Reading a Binding Site: Worked Problems on a Minibinder for an RNase H Type-1 Domain Protein

How does a small protein hold a surface that is greasy in one place and charged in the next? The target is an RNase H type-1 domain-containing protein from the Patescibacteria group, and the sequence shown may be one domain of it. Its site offers small and oily helix residues (A43, A46, L47, L141), aromatic rings (Y49, F144, Y145), exposed loop backbone around G48, and a cluster of positive charge (K138, R146, K147) with one acid, E142, close by. A binder has to satisfy all of these at once.

Target sequence: MIYQIDQSGKIEDTNRLTIVAVANGRSKILKISASEKQRLIKAMRALGYPQKTFIYKIFAGLIFLLLKNERIEEVVIDNEYPGHEATIKNIIIQLFQKIKIKTPQISFDTIGKQSNAHKAALEAFRGKRKIDITIKSKQVLELFYRK

The binder is a 94-residue helical minibinder. Its first and last helices face the target.

Starting binder sequence: ETLLEYLFRRLEEGDESNRRLARALRVMERRGASVAAMKAFASRHAFRAYLERLRRGMDPREALRRYRRLSAMLDVVFGFLAEAEAEARERRSQ

The predicted pose of the binder on its target:
């Protein structure tokens, strides 16, 4: 069963929230608020990551948090960051391996505006759809460092 | 890699002042110092390094930039560690 993932609200756009949605008929929607995103970006910068590096880590981290409790075998992720697909994929795989859960098959492609994932992400971004998972900055940071 | 191990690596890649801080913090960790004690020590070290750079004639803007950069990293690392320590105590008292 192949699911699609799309986002609304670019991670780099710190004045807005970010939504990440996964869908195939059914959907699950994850949110990080603008304030929590700003806190997370500030923390990643303080730890010394170059901006592009921590943007990919945040994107991969949000996707992992969206998927980790789901029984999804294959996902197609919207290609928000062309040329960096392998980097993002590798981060997601490493996160699944840390918790010893089977990694879904991951590929990247352009997700059309008619897709359920795109519609779900956009509607949630506009406040017109229920959020399933709300993420705080610490939950993302914890993915990359053992306590 | 724990966040503390990450901090040590970043400090060891830095100047002599940062390397001295890493060595001191490693000793404190081995001796069982609390997160709060290590944070207090690191904060004092960062400020003393800032004052020493000023005394030796470094451009004040550069000295402040270095201080702010180190302080920001310390705040993130020790904030995270302090919360982890508090969570561990809470689980033990359940």
């Amino acid at each position: 069963m192949i699911y699609q993932i799309d986002q609304s609200g670019k991670i780099e756009d710190t004045n807005r929230l970010t939504i990440v949605a996964v869908a195939n008929g059914r959907s699950k929607i994850l949110k990080i608020s603008a304030s929590e995103k700003q806190r997370l970006i500030k923390a990643m910068r303080a730890l010394g990551y170059p901006q592009k590096t921590f943007i990919y880590k945040i994107f991969a981290g949000l996707i992992f948090l969206l998927l980790k409790n789901e029984r999804i075998e294959e996902v197609v992720i919207d290609n928000e960051y062309p040329g960096h697909e392998a980097t993002i994929k590798n981060i997601i795989i490493q996160l699944f391996q840390k918790i010893k859960i089977k990694t879904p098959q991951i590929s990247f492609d352009t997700i059309g505006k008619q897709s359920n994932a795109h519609k779900a992400a956009l509607e949630a971004f506009r406040g017109k759809r229920k959020i399933d998972i709300t993420i705080k900055s610490k939950q993302v940071l914890e993915l990359f460092y053992r306590k | 890699e724990t966040l503390l191990e990450y901090l040590f690596r970043r400090l060891e890649e830095g100047d002599e002042s940062n390397r001295r801080l890493a060595r001191a913090l490693r000793v404190m960790e081995r001796r069982g110092a609390s997160v709060a004690a290590m944070k207090a020590f690191a904060s004092r070290h960062a400020f003393r390094a800032y004052l020493e750079r000023l005394r030796r004639g470094m451009d004040p803007r550069e000295a402040l930039r270095r201080y702010r950069r180190l302080s920001a990293m310390l705040d993130v690392v020790f904030g995270f560690l302090a919360e982890a320590e508090a969570e561990a105590r809470e689980r033990r008292s359940q």

Every structure and every verdict below comes from a computer model judging predicted interfaces; nothing has been measured. Each candidate is compared with the current lead, the best design so far, and replaces it only if predicted to be better.

1. Problem: In the starting design, the binder's Y6, on helix 1, hydrogen-bonds to the backbone of the target's L47 and packs on L47 and Y145. F80, on helix 4, packs on the target's K138 and L141. Choose one label for Y6H + F80L: beneficial, detrimental or neutral.
Solution: Beneficial, by prediction, so this candidate becomes the current lead. H6 keeps the contacts Y6 had, while L80 touches only L141. Nearby, the binder's L3 reaches R146 and K147, and R10 bonds to the backbone of Y49, but E5 loses its salt bridge with R146. With gains and losses mixed, the contacts don't settle the reason.

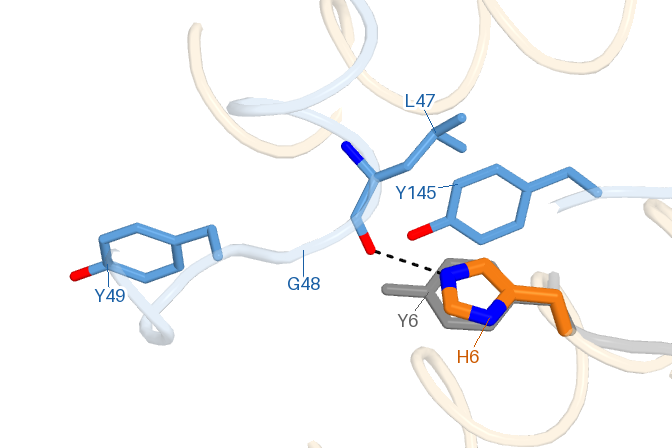
Y6H in close-up, with the old side chain gray, the new one orange, and the target's L47, G48, Y49 and Y145 blue. Dashes in these pictures mark polar contacts in a single prediction; only those that persist from model to model count as bonds in the text.

2. Problem: In the current lead, the binder's E1 only grazes the target's R146, L3 packs on Y145, R146 and K147, R69 on helix 4 packs on and hydrogen-bonds to Y49, and L80 packs on L141. Does E1I + L3F + R69E + L80F affect how the binder binds the target?
Solution: It seems to: predicted binding weakens greatly, and the lead stays. I1 now packs on Y145, F3 loses K147, and F80 regains K138. E69, however, has no lasting contact with the target. Losing the hydrogen bond to Y49 may contribute, though four mutations share the result.

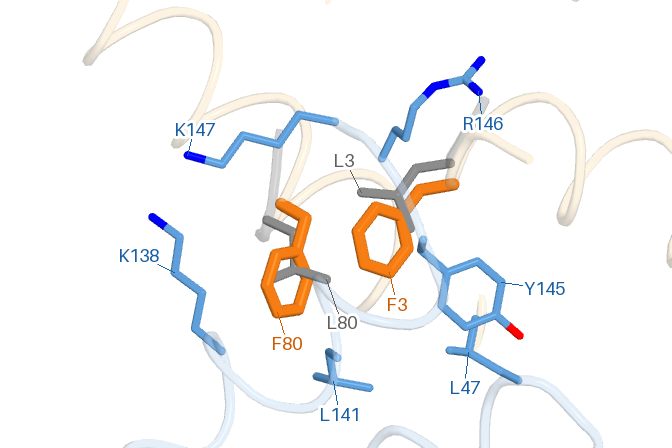
L3F and L80F, with the target's L47, K138, L141, Y145, R146 and K147.

3. Problem: The binder's L3 packs on the target's Y145, R146 and K147. On the same helix, R10 hydrogen-bonds to the backbone of A46, L47 and Y49. If the binder carried L3Q + R10S, would its binding to the target get stronger?
Solution: No, it is expected to weaken, and by a wide margin. The model can no longer place this candidate reliably, so no new contacts can be read. Serine is much shorter than arginine and uncharged, so it probably cannot span the same stretch of backbone; the polar Q3 may also matter.

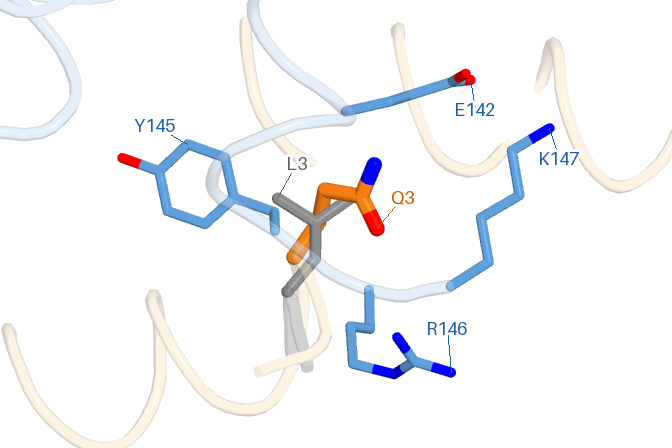
L3Q, with the target's E142, Y145, R146 and K147.

4. Problem: Besides R10 and its backbone bonds, the current lead has V76 packed on the target's A43 and L47, E83 brushing K138, and E87 in a salt bridge with K138. True or false: R10E + V76D + E83Q + E87A would cost the binder some of its binding to the target.
Solution: True; a large loss is predicted, and the lead stays. The model is unsure where this binder sits, so its contacts are unknown. One likely factor is V76D, which puts a charge against the oily A43 and L47, but the candidate doesn't separate it from the other mutations.

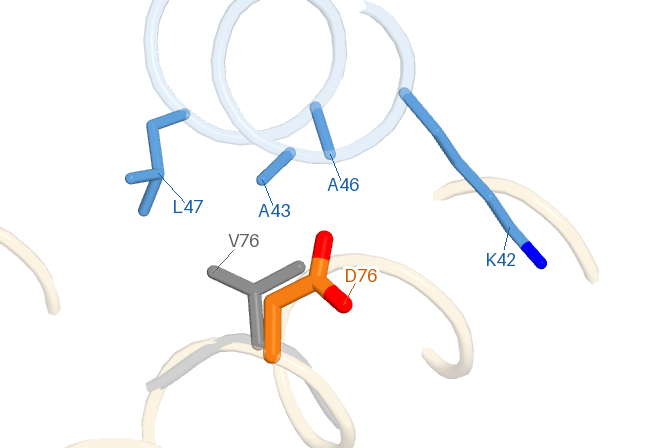
V76D laid onto the earlier design's pose, with the target's K42, A43, A46 and L47.

5. Problem: The binder's R10 again holds the backbone of A46, L47 and Y49, and T2 lightly touches the target's R146 and K147. G14, in a loop, and R53, on helix 3, make no steady contact with the target. Tell me if T2S + R10E + G14E + R53A compromises binding.
Solution: Yes, binding is predicted to be compromised, and the lead stays. E10 merely grazes L47 and G48. H6 gains Y49 and M73 gains A46, while L3 lets go of R146 and K147. Losing arginine's hydrogen bonds is a plausible cause, with the other mutations not ruled out.

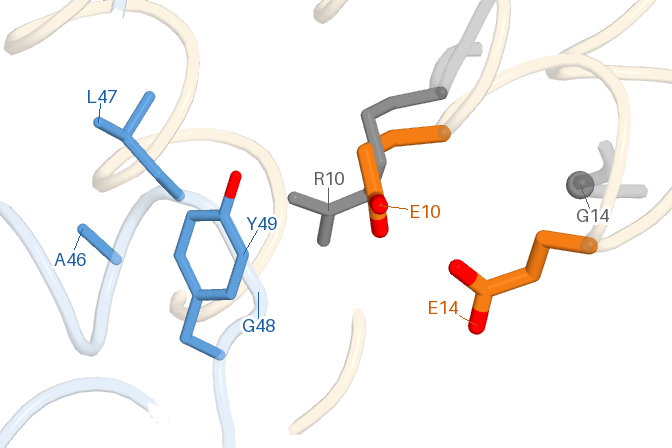
R10E and G14E, with the target's A46, L47, G48 and Y49.

6. Problem: On the binder's helix 4, M73 lightly touches the target's A46 and L47, and V76 packs on A43 and L47. What's the binding verdict on M73Y + V76Y?
Solution: Unfavorable: much weaker binding is predicted. The current lead is kept, and the candidate has no dependable pose to inspect. Tyrosine is far bulkier than valine, so the likely trouble is room: large rings may not fit where the helix lies close to small alanines. Which of the pair does more harm is not shown.

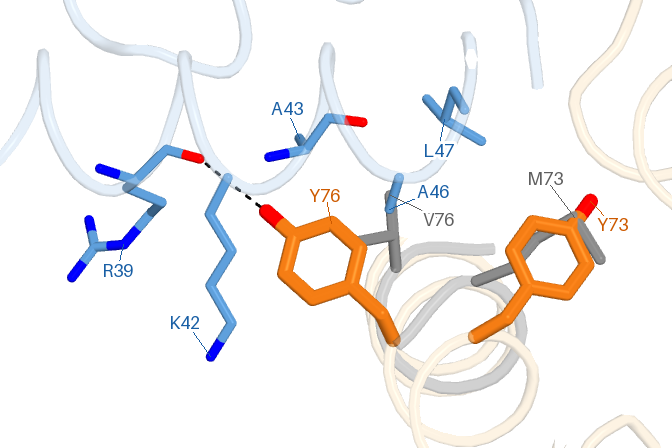
V76Y and M73Y, with the target's R39, K42, A43, A46 and L47.

7. Problem: The binder's L80 packs on the target's L141, and E87, further along helix 4, forms a salt bridge with K138. Choose one label for L80I + E87A: beneficial, detrimental or neutral.
Solution: Beneficial, according to the model, and this candidate becomes the current lead. Yet I80 hardly meets L141, and A87 has no steady contact. Elsewhere, E1 gains a backbone-to-backbone hydrogen bond with R146 and R10 packs on G48, while L3 gives up R146 and K147. These contacts don't explain the improvement.

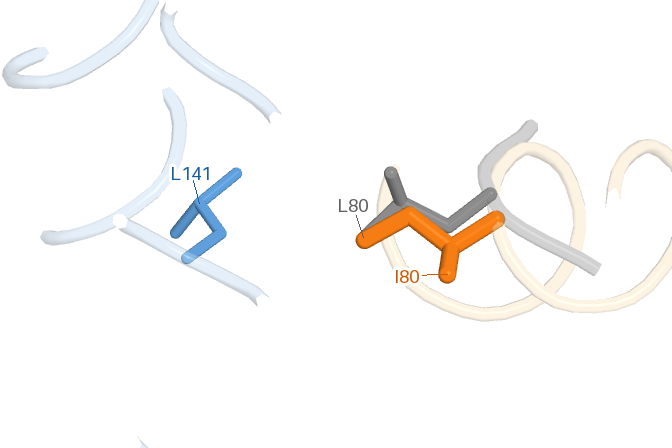
L80I, with the target's L141.

8. Problem: In the new lead, the binder's L3 packs on the target's Y145, while R10 hydrogen-bonds to the backbone of L47 and G48 and packs on G48. Does L3F + R10L affect how the binder binds the target?
Solution: It seems to: binding is predicted to weaken, and the lead stays. F3 actually spreads over L141, E142, Y145 and R146, but L10 only packs on L47. Leucine's side chain cannot hydrogen-bond, so the lost hold on the loop backbone may outweigh the larger greasy contact.

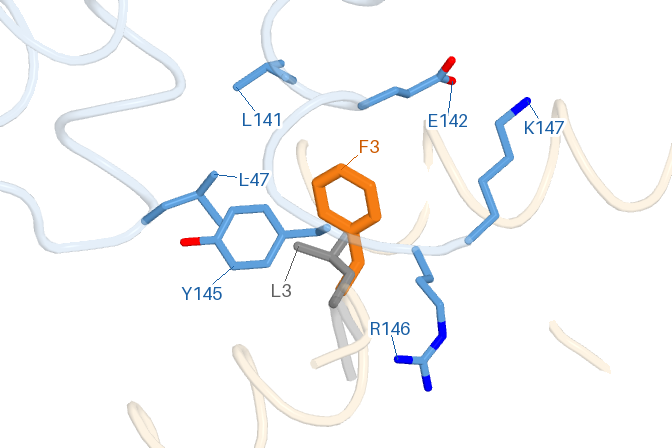
L3F, with the target's L47, L141, E142, Y145, R146 and K147.

9. Problem: R61 and A87, both on the binder's helix 4, have no steady contact with the target. If the binder carried R61E + A87E, would its binding to the target get stronger?
Solution: No, the model expects it to weaken, so the lead stays. This happens even though E87 forms salt bridges with the target's K138 and K147, and E61 still touches nothing there. The contacts give no reason for the loss; they show only that an added salt bridge doesn't guarantee a better prediction.

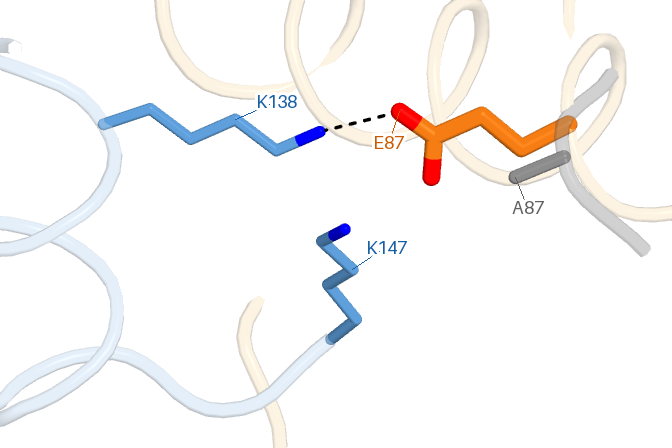
A87E, with the target's K138 and K147.

10. Problem: The binder's I80 lightly touches the target's L141, and E83, one helical turn along, forms a salt bridge with K138. True or false: I80L + E83K would cost the binder some of its binding to the target.
Solution: False; binding is predicted to be retained, about level with the current lead, which stays. L80 packs on both K138 and L141, whereas K83 can only pack beside K138, a residue of the same charge. Better greasy contact may be offsetting the lost attraction, though the pair was not tested apart.

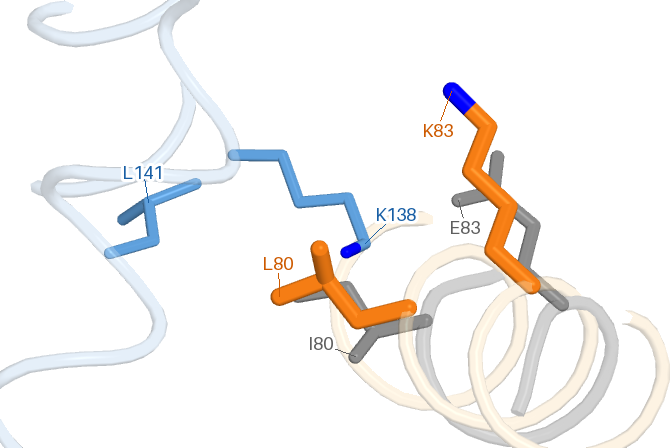
I80L and E83K, with the target's K138 and L141.

11. Problem: The binder's H6 hydrogen-bonds to the backbone of L47 and to Y145, and packs on the target's L47, Y49 and Y145. R10 bonds to the backbone of L47 and G48. Tell me if H6E + R10E compromises binding.
Solution: Yes, the predicted binding is badly compromised, and the lead stays. No trustworthy pose remains to examine. Glutamate has no aromatic ring to lay against L47 and the tyrosines, and at position 10 it reverses the charge. Either change, or both, could be responsible.

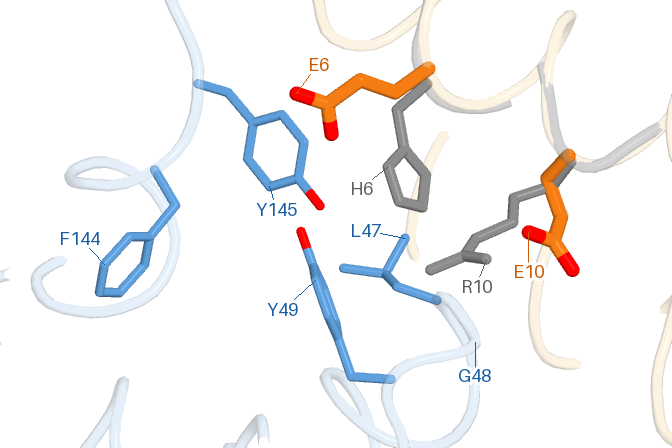
H6E and R10E laid onto the earlier design's pose, with the target's L47, G48, Y49, F144 and Y145.

12. Problem: H6 has the contacts just described, I80 brushes the target's L141, and the binder's S71 and A87 touch nothing steadily. What's the binding verdict on H6Y + S71A + I80F + A87E?
Solution: Unfavorable: much weaker binding is predicted, and the lead stays. Y6 keeps the backbone bond to L47 but loses Y49 and the hydrogen bond to Y145. F80 packs on K138, L141 and E142, and E87 pairs with K138 while sitting near the like-charged E142. That repulsion may hurt, but the contacts don't account for so large a drop.

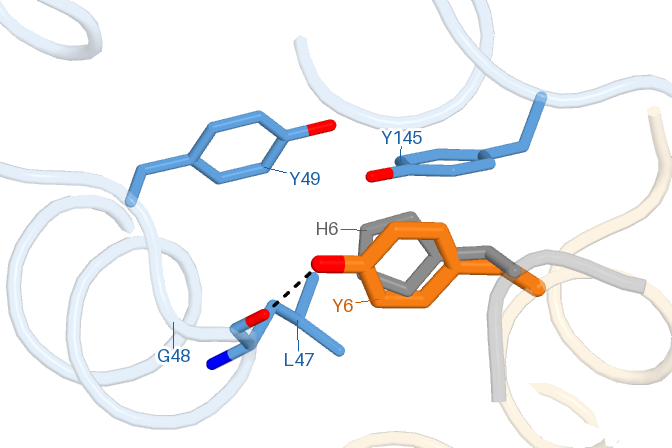
H6Y, with the target's L47, G48, Y49 and Y145.

13. Problem: H6 still bonds to the L47 backbone and to Y145 in the current lead. The binder's V27, A37 and E90 lie away from the target. Choose one label for H6F + V27E + A37E + E90R: beneficial, detrimental or neutral.
Solution: Detrimental, with a large predicted loss; the lead stays. F6 packs on L47 and Y145 but makes no hydrogen bond, as its side chain has no polar group. That probably contributes. The other mutations still don't touch the target, and any effect they have on the binder itself is not visible here.

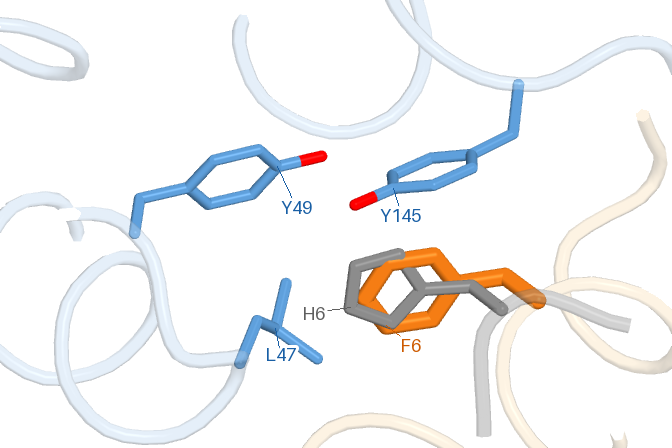
H6F, with the target's L47, Y49 and Y145.

14. Problem: The binder's L3 packs on the target's Y145, H6 holds L47, Y49 and Y145, E83 forms a salt bridge with K138, and A84 makes no steady contact. Does L3H + H6D + E83V + A84V affect how the binder binds the target?
Solution: It seems to: predicted binding weakens severely, and the lead stays. The model finds no pose it can trust. Aspartate is short and has no ring, so it is a poor stand-in for H6 among L47 and the tyrosines, though the remaining mutations may share the blame.

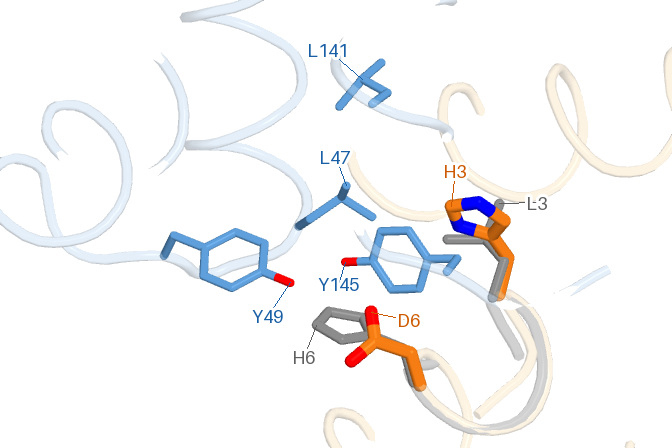
L3H and H6D laid onto the earlier design's pose, with the target's L47, Y49, L141 and Y145.

15. Problem: The binder's M73 packs on the target's A46, and E83 forms a salt bridge with K138. If the binder carried M73F + E83L, would its binding to the target get stronger?
Solution: No, it is predicted to weaken sharply instead, and the lead stays. The binder's placement becomes too uncertain to describe contacts. Phenylalanine is bulkier and more rigid than methionine, so it may crowd A46; the loss of E83's charge is an alternative that this candidate cannot exclude.

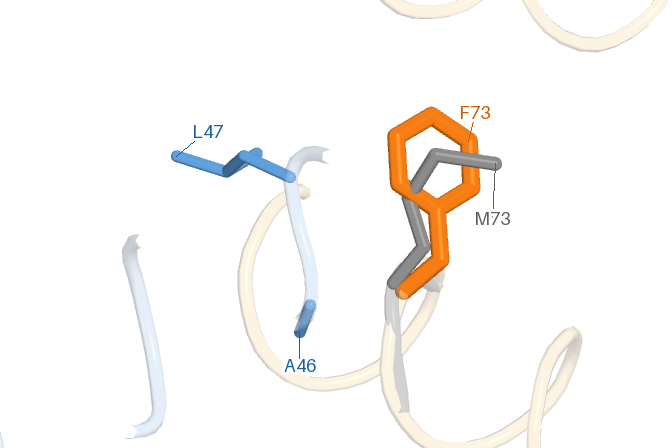
M73F, with the target's A46 and L47.

16. Problem: H6 makes its usual contacts with the target's L47, Y49 and Y145, and the binder's V77 grazes L47. True or false: H6I + V77F would cost the binder some of its binding to the target.
Solution: True, and the predicted loss is large; the lead stays. I6 packs on L47 alone, and F77 on A46 and L47. Around them, R10's backbone bond moves from L47 to A46, V76 leaves L47 for K42, and E83 loses its salt bridge. Isoleucine has neither ring nor hydrogen-bonding group, a likely part of the cause.

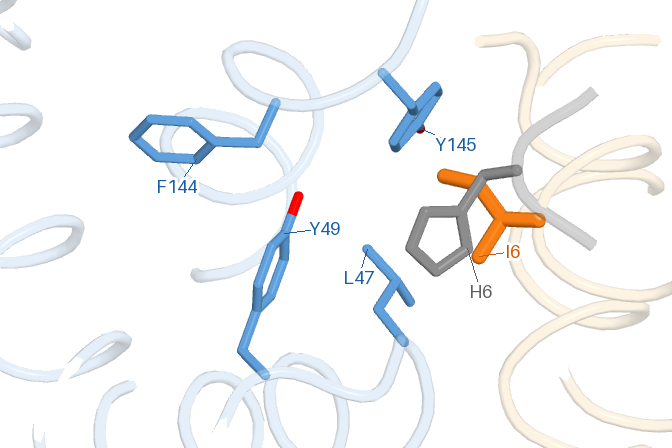
H6I, with the target's L47, Y49, F144 and Y145.

17. Problem: The binder's I80 lightly touches the target's L141, while R48 on helix 3 and A84 and A87 on helix 4 have no steady contact. Tell me if R48E + I80L + A84D + A87E compromises binding.
Solution: It doesn't; the model predicts stronger binding, and this candidate becomes the current lead. L80 packs on K138 and L141, D84 and E87 both form salt bridges with K138, and E83 packs on K138. D84 does sit near the acidic E142. Negative charge gathered around a lysine is a reasonable explanation, but no single mutation is isolated, and E48 touches nothing on the target.

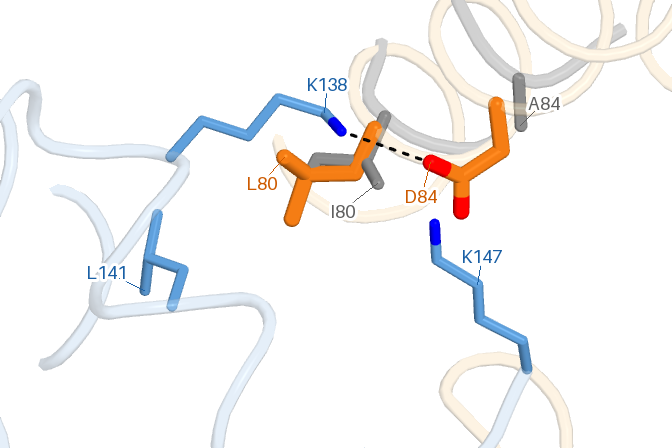
A84D and I80L, with the target's K138, L141 and K147.

18. Problem: In the current lead, the binder's L3 packs on the target's Y145 and E83 packs on K138. What's the binding verdict on L3E + E83D?
Solution: Unfavorable: weaker binding is predicted, and the lead stays. E3 still packs on Y145, joined there by L80. D83 forms a salt bridge with K138, but D84 loses its own. The acid contact seems to have moved rather than grown, which may be why nothing is gained.

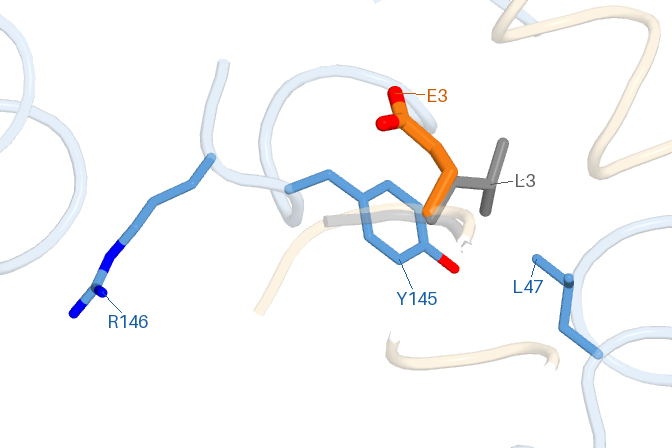
L3E, with the target's L47, Y145 and R146.

The overall best is therefore the candidate with R48E + I80L + A84D + A87E. Compared with the starting design it carries Y6H, R48E, F80L and A84D, with E87 back in place, and it is predicted to be far better.

Final binder sequence: ETLLEHLFRRLEEGDESNRRLARALRVMERRGASVAAMKAFASRHAFEAYLERLRRGMDPREALRRYRRLSAMLDVVFGLLAEDEAEARERRSQ

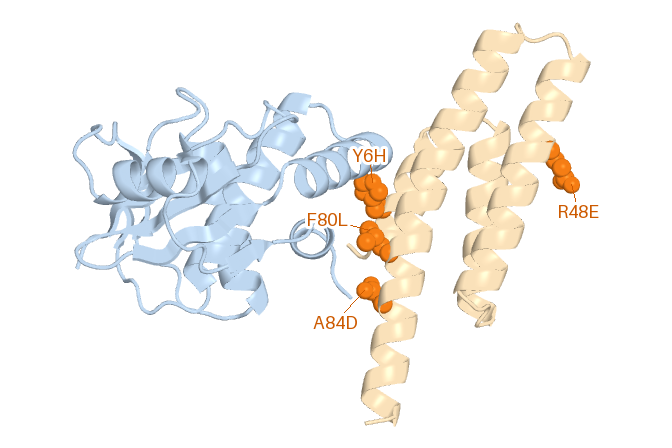
The whole final complex, target pale blue and binder pale orange, with the side chains that differ from the start as orange spheres.

What does this target want from a binder? The predictions favor a histidine at position 6, a ring that can also hydrogen-bond, set among L47, Y49 and Y145; acidic, aliphatic and other aromatic replacements all came in candidates that fell behind. They favor a long, positive arginine at position 10 to hold the loop backbone near L47 and G48: serine, glutamate and leucine all appeared in losing candidates. Position 3 suits a leucine against Y145, and position 76 a compact, greasy valine against A43 and L47. At 73, methionine is favored over bulky aromatic rings.

At position 80 an aliphatic side chain facing L141 looks best. Leucine and isoleucine both appear in leads, while each return to phenylalanine came in a much weaker candidate. Near K138, acids at 83, 84 and 87 make sense, but with doubt: E87 was lost in one improvement and restored in another, and E83K made little difference alongside I80L. Avoid charge against the oily patch, and be wary of crowding acids toward E142. Most of these mutations were tried in company, so treat each lesson as a lead to test singly, not a settled rule.